# Nanobody variants against a Thermosipho NUDIX hydrolase

Target, a NUDIX hydrolase from Thermosipho: MVIGANEYSILVPIIDKNYFLFEIRSKNIIQPGEVSFPGGKIEENETPVSCVIRETCEKIGTKPRIIKKMPLVVTPFNIVLHPFIGEIENKLNINKIEVETTFTAPIEIFKNPIYKNYLEVNVTPPRNFPFKLIPNGKNYNWRNGKYKVLFFKYKKHVIWGMTALIAHEAYKILKEGYL

Starting nanobody, numbered sequentially: EVQLVESGGGVVQPGGSLRLSCAASGFTISKEIMYWYRQAAGIERELIASINRKGETFYVDSVKGRFTISRDNSENTMYLQMNSLRAEDTGLYYCAKISDGDGTPPGFSLSGSRVWGQGTLVTVSS

Backbone model:
């Protein structure tokens, strides 16, 4: 249980031994066209692992075999992710309502991003904020957050942002386990 | 206030048919992606069908060809026509929509929470 954040589970799917599978989100949902992993919000009375299995079945029609629970991903967006690495069979039933299509990329490409930087996450008080009640008033020193972003490219696909971050971390975990 | 009310459940023999309704209030169903789920005793809820804003549909393999999702926008109601019912179709049937309230990280997309109805019971028995 986490105060101040909603909890989500996501799957990093391994397909055909050496590929990650990605989904391209449908035009009919929030953030259409994004490259992402299967996943969604953990429901009441649902475990993180049950959530990731359910969401994978709902999006791409296959039940994953979970290999590894990854470390939690904490974000500055009131979201905590429970990522899992799992194997899937290459027999999919894509839910076209939510997923436009899928593609695969070799796990090895997630070793070295083509770009790395940080987004700055700034605090903006509302217009009616009670500055007189805090030290230094309007001169209060707000600490800004940072959000690491990575970019990878494979054929016509760009994998970036959180998806790239998670794919890179999954690569590191899998390489450690194979070494 | 968003509410979903399922109805039309009952007892039916194998091979029979049943039509479920999901009456929506507090939002317009034609502007949402809508879902049907079912839950058998001792099993987690499973998605069985969905319909998007354009009326395009998706079915899981276990119901494809037997179940038909539809909606009547003038009544703000979604339907599930269930034909050729089997014993394994027994369970609580729920309709749902996704809440859009959560932010998502850049370069990523996540399914939001579900807003659920209370469910309607379907029993397929001889």
């Amino acid at each position: 249980m986490v105060i101040g954040a909603n909890e989500y589970s996501i799957l990093v799917p391994i397909i055909d031994k050496n590929y990650f599978l990605f989904e391209i989100r449908s035009k009919n949902i929030i953030q259409p066209g994004e490259v992402s992993f299967p996943g969604g919000k953990i429901e009441e009375n649902e475990t993180p692992v049950s959530c990731v299995i359910r969401e994978t079945c709902e999006k791409i029609g296959t039940k994953p075999r979970i290999i590894k629970k990854m470390p939690l991903v904490v974000t500055p967006f009131n979201i905590v992710l429970h990522p899992f690495i799992g194997e899937i069979e290459n027999k999919l039933n894509i839910n076209k309502i939510e997923v436009e299509t899928t593609f695969t990329a070799p796990i090895e490409i997630f070793k070295n991003p083509i770009y790395k930087n940080y987004l700055e996450v700034n605090v903006t008080p509302p217009r009616n904020f009670p500055f007189k009640l805090i030290p230094n008033g309007k001169n209060y020193n707000w600490r800004n957050g940072k959000y690491k972003v990575l970019f990878f490219k494979y054929k016509k696909h760009v994998i970036w942002g959180m998806t790239a971050l998670i794919a890179h971390e999954a690569y590191k975990i899998l390489k450690e386990g194979y070494l | 206030e968003v509410q979903l009310v399922e109805s039309g459940g009952g007892v039916v023999q194998p091979g029979g048919s049943l039509r479920l309704s999901c009456a929506a209030s507090g939002f317009t169903i034609s502007k949402e992606i809508m879902y049907w789920y079912r839950q058998a005793a001792g099993i987690e809820r499973e998605l069985i069908a969905s319909i998007n804003r354009k009326g395009e549909t998706f079915y899981v393999d276990s119901v494809k060809g037997r179940f038909t999702i539809s909606r009547d926008n003038s009544e703000n109601t979604m339907y599930l026509q269930m034909n050729s019912l089997r014993a394994e179709d027994t369970g609580l049937y729920y309709c749902a929509k996704i809440s859009d309230g959560d932010g998502t990280p850049p370069g990523f997309s996540l399914s939001g929470s579900r807003v659920w109805g209370q469910g309607t019971l379907v029993t397929v028995s001889s």

All structures and binding outcomes here are computed predictions, not measurements.

## 1. F58Y/D100S

The F58Y/D100S substitution is predicted to reduce affinity for the target. In the starting binder, Phe58 of CDR2 rests against target Asn93 and Asn95, and Asp100 of CDR3 against target Ile30. The mutant cannot be placed reliably, so the loss cannot be traced to either replacement. The starting sequence remains the working design.

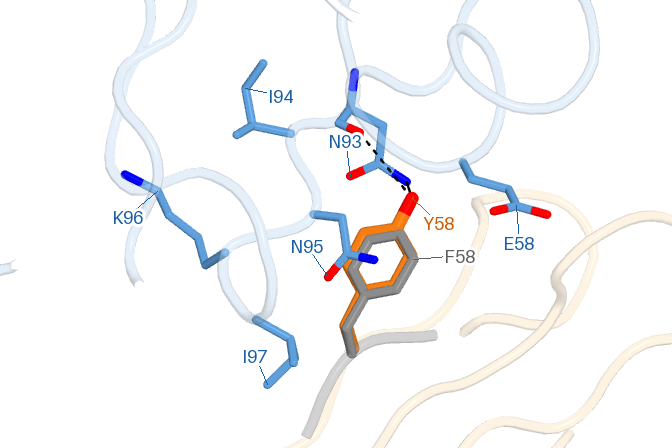
F58Y near target Asn93, Asn95 and Ile97, with the old side chain gray, the new one orange and target residues blue. In every panel, a dashed line is a polar contact in that particular model; the description keeps to bonds found in a majority of the models.

## 2. S113E

Given S113E, the binder will likely bind about as well as before. Ser113 of CDR3 only grazes target Lys41 and Glu43, whereas glutamate forms a salt bridge with Lys41. Binder Asp102 meanwhile loses its own bridge to that lysine and its hydrogen bond to target Tyr8, suggesting an even trade. The replacement is not kept.

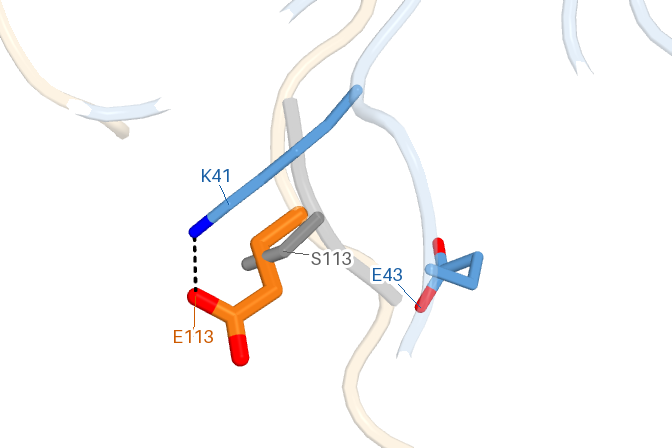
S113E beside target Lys41 and Glu43.

## 3. N52W/S109L

Placed in the working design, N52W/S109L shifts predicted binding unfavorably. Binder Asn52 originally contacts target Ile97, while binder Ser109 lies against target Arg25 and Glu34 and hydrogen-bonds through its backbone to Ser36. Both replacements add hydrophobic bulk, but without a dependable model of the complex the cause is unresolved. Neither is retained.

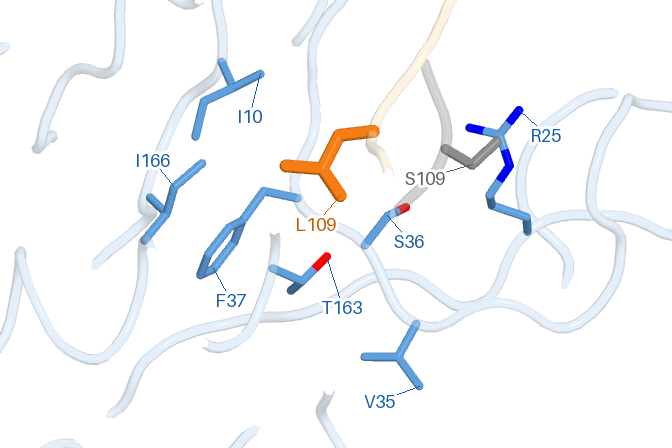
S109L with target Arg25, Val35, Ser36 and Phe37.

## 4. S50W

S50W is expected to weaken binding greatly. Binder Ser50, in CDR2, makes only glancing contact with target Asn95 and Ile97. An indole ring may be too large for this space, although the mutant yields no trustworthy structure to confirm it. Serine stays.

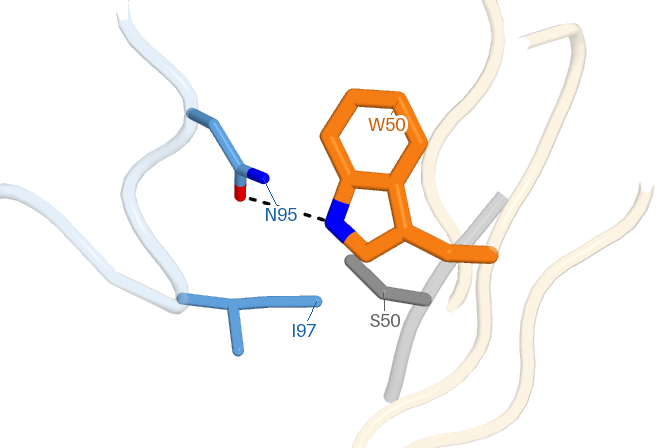
Binder S50W beside target Asn95 and Ile97.

## 5. F58L/R114L

The affinity of the F58L/R114L mutant is estimated to be close to that of the working design. Binder position 58 moves from target Asn93 and Asn95 to Lys27, Asn28 and Ile97, and binder Ile33 and Tyr35 also shift toward target Asn28. Leu114 has no stable partner, giving up the arginine's salt bridges to target Glu55 and Glu58 but also its proximity to the like-charged Arg54. Gains and losses may cancel in this altered pose, and the pair is set aside.

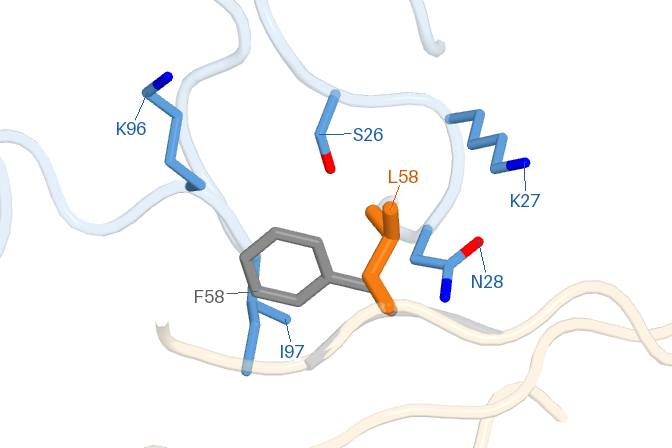
F58L near target Lys27, Asn28 and Ile97, with the old binder laid onto the new pose.

## 6. F108L

The sequence containing F108L is predicted to bind more tightly. Phe108 of CDR3 contacts target Ile10, Met162, Thr163 and Ile166, of which leucine keeps Ile10 and Met162. The backbones of binder Pro106 and Gly107 gain hydrogen bonds to target Tyr147 and Glu34, respectively, suggesting that a smaller hydrophobic side chain lets the loop settle better. F108L enters the working design.

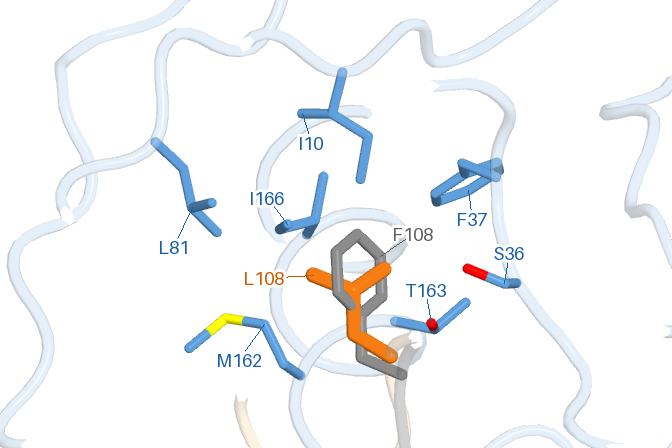
F108L among target Ile10, Met162, Thr163 and Ile166.

## 7. E56D/P105L

The E56D/P105L substitution enhances computed affinity. In CDR2, Glu56 hydrogen-bonds to target Asn28, whereas the shorter aspartate merely brushes Ile97. In CDR3, Pro105 contacts target Phe77 and Met162, while leucine spreads across Thr75, Phe77, Ile79 and Leu81. Fuller coverage of this largely nonpolar surface is a plausible explanation, but neither replacement is tested alone. Both are carried forward.

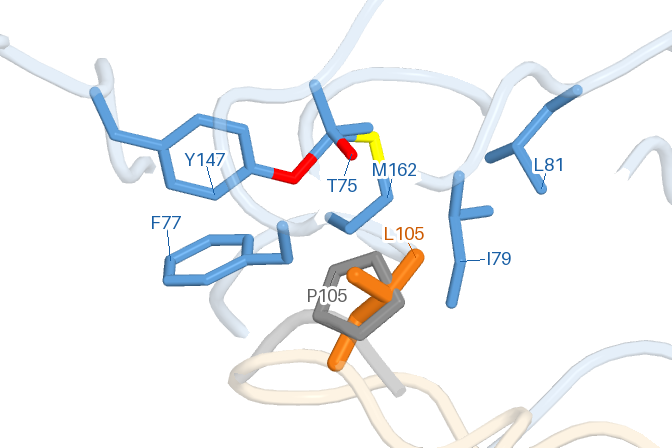
P105L against target Thr75, Phe77, Ile79 and Leu81.

## 8. S109T

With S109T, the binder will likely bind much as it already does. Threonine preserves the serine's backbone hydrogen bonds to target Arg25, Glu34 and Ser36, as well as its side-chain bond to Glu34. An added contact with target Gln31 brings no evident benefit, and the working design keeps Ser109.

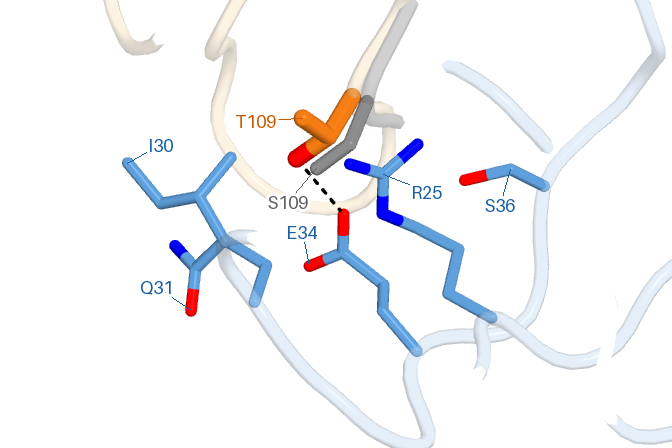
S109T with target Arg25, Gln31, Glu34 and Ser36.

## 9. G103I

Introduced into the working design, G103I shifts modelled binding favorably. Gly103 of CDR3 scarcely reaches target Tyr8 and Ile79, while isoleucine sits against both strand residues, probably covering nonpolar surface that glycine leaves open. Farther away, binder Tyr59 and Asp61 gain hydrogen bonds to target Asn93. The replacement is adopted.

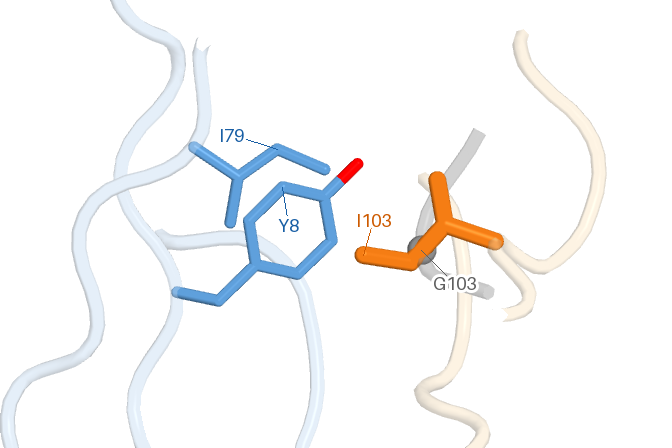
G103I beside target Tyr8 and Ile79.

## 10. L108Y

The predicted effect of L108Y is to weaken binding sharply. Tyrosine retains the leucine's contacts with target Ile10, Ser36 and Met162, and additionally touches Phe37 and hydrogen-bonds to its backbone. These additions do not explain the loss, but fitting a large ring with a polar tip into a mostly hydrophobic site may cost more than they return. Binder Leu108 stays.

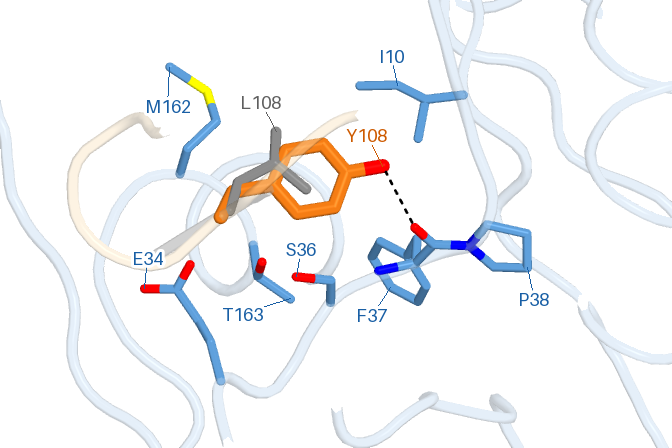
L108Y among target Ile10, Ser36, Phe37 and Met162.

## 11. G107Y

The affinity of the G107Y mutant is estimated to be far lower than that of the working design. The binder's backbone hydrogen bonds to target Thr163 persist, and the new ring meets target Glu34, Val35 and Trp160. However, binder Leu108 loses its backbone bond to Glu34, and binder Thr104 leaves target Ile30. The bulky side chain may distort a closely fitted stretch of loop, and glycine is retained.

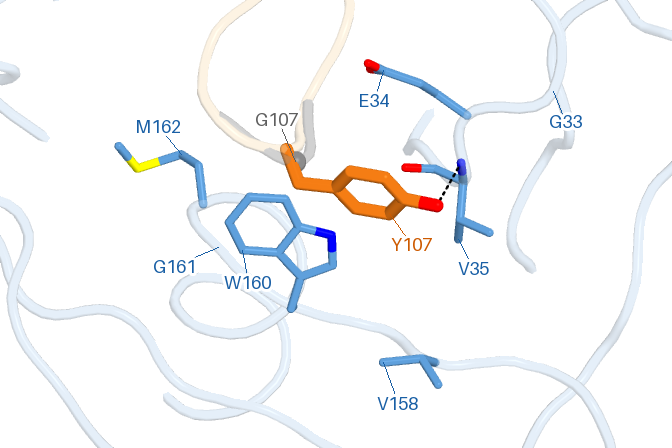
G107Y with target Glu34, Val35 and Trp160.

## 12. I103W

The sequence containing I103W is expected to bind more loosely. Like isoleucine, tryptophan lies against target Tyr8 and Ile79, and it adds a hydrogen bond to Tyr8. Yet binder Asp100 loses a salt bridge to target Lys41, and binder Leu110 loses contact with target Ile10, so accommodating the indole may disturb the rest of CDR3. Ile103 remains.

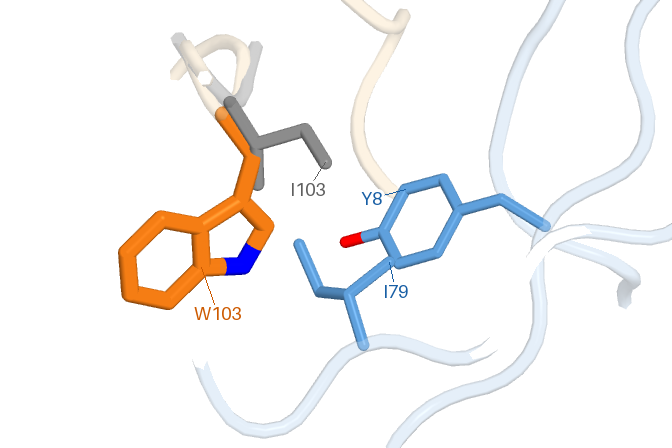
I103W beside target Tyr8 and Ile79.

## 13. L108F

The L108F substitution reduces predicted affinity. The restored phenylalanine keeps the leucine's partners and adds target Phe37 and Thr163, so broader contact again fails to help. Because phenylalanine lacks tyrosine's hydroxyl, aromatic size or shape is the likelier shared problem, with polarity perhaps adding to tyrosine's penalty. The working design keeps leucine.

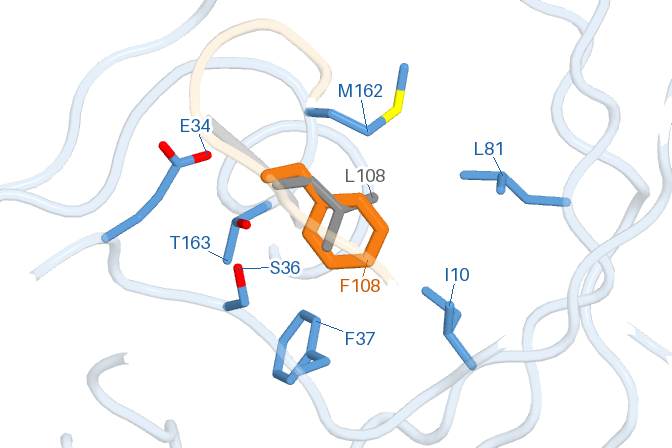
L108F among target Ile10, Phe37, Met162 and Thr163.

## 14. Y35K/S109W

If the binder is given Y35K/S109W, its binding will likely change little. Tyr35 of CDR1 only skims target Glu98, whereas lysine forms salt bridges with Glu58 and Glu98. Binder Trp109 extends to target Lys59, Glu98 and Val99 but forfeits the serine's hydrogen bonds to Glu34. Binder Asp100 and Arg114 also lose bridges to target Lys41 and Glu98, respectively, which may offset the gains. Neither replacement is kept.

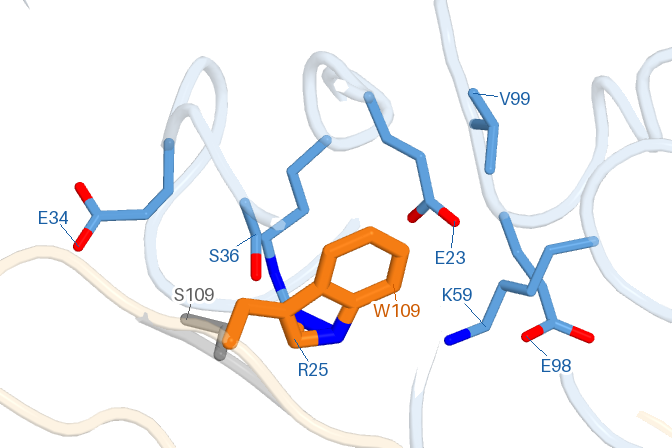
S109W with target Arg25, Ser36, Lys59, Glu98 and Val99.

## 15. Y35N

In the working design, Y35N leaves predicted binding about where it was. The tyrosine's marginal contact with target Glu98 disappears, and asparagine finds no lasting partner. Binder Arg114 exchanges a salt bridge to target Glu98 for one to Glu55. Position 35 appears to contribute little in this background, and the replacement is not adopted.

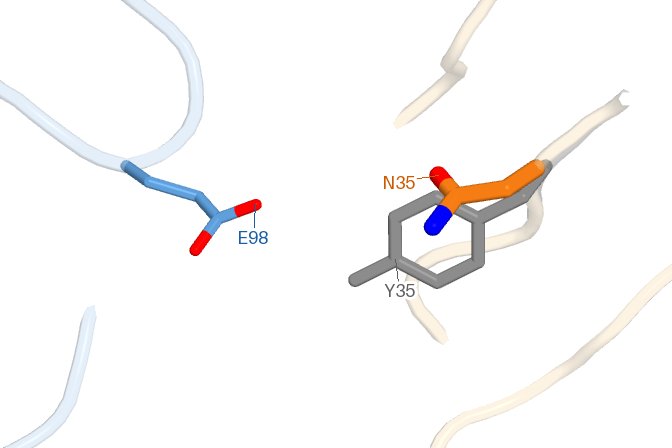
Y35N near target Glu98.

## Final design and target preferences

The best design of the series is mutant 9, which carries E56D/G103I/P105L/F108L. It is predicted to bind far better than the starting nanobody, with a confidently modelled interface.

Final sequence: EVQLVESGGGVVQPGGSLRLSCAASGFTISKEIMYWYRQAAGIERELIASINRKGDTFYVDSVKGRFTISRDNSENTMYLQMNSLRAEDTGLYYCAKISDGDITLPGLSLSGSRVWGQGTLVTVSS

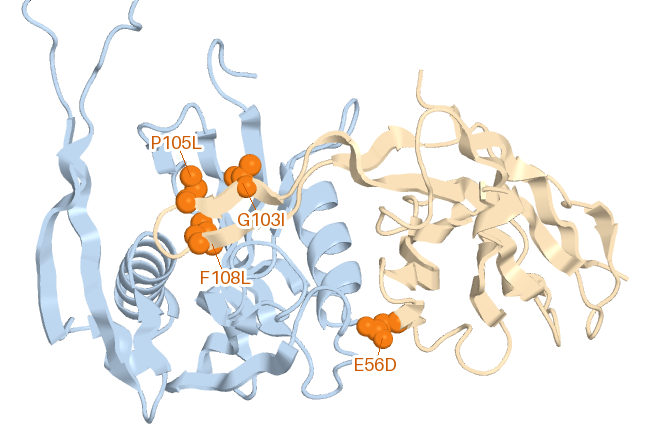
The final complex, with the target pale blue, the binder pale orange and side chains that differ from the start as orange spheres.

The predictions favor a binder whose CDR3 presents medium-sized aliphatic side chains to the target's hydrophobic surface. Isoleucine suits position 103, against target Tyr8 and Ile79, and leucine suits 108, against target Ile10 and Met162. Leucine at 105 covers target Phe77, Ile79 and Leu81, although its benefit is seen only together with binder Asp56.

Around these, binder Pro106 rests on target Phe77, Tyr147 and Trp160, while binder Gly107, Ser109 and Ser111 secure the loop through backbone hydrogen bonds. Outside CDR3, binder Phe58 lies along the target's Asn93 to Ile97 loop, and framework Tyr37 and Leu47 meet target Glu58.

The models disfavor large aromatics at several binder positions: tryptophan at 50 or 103, tyrosine at 107, and phenylalanine or tyrosine at 108. The pairs F58Y/D100S and N52W/S109L are also unfavorable. Positions 35 and 113 tolerate the replacements tried, but mutants with new salt bridges there lose others and show no predicted gain.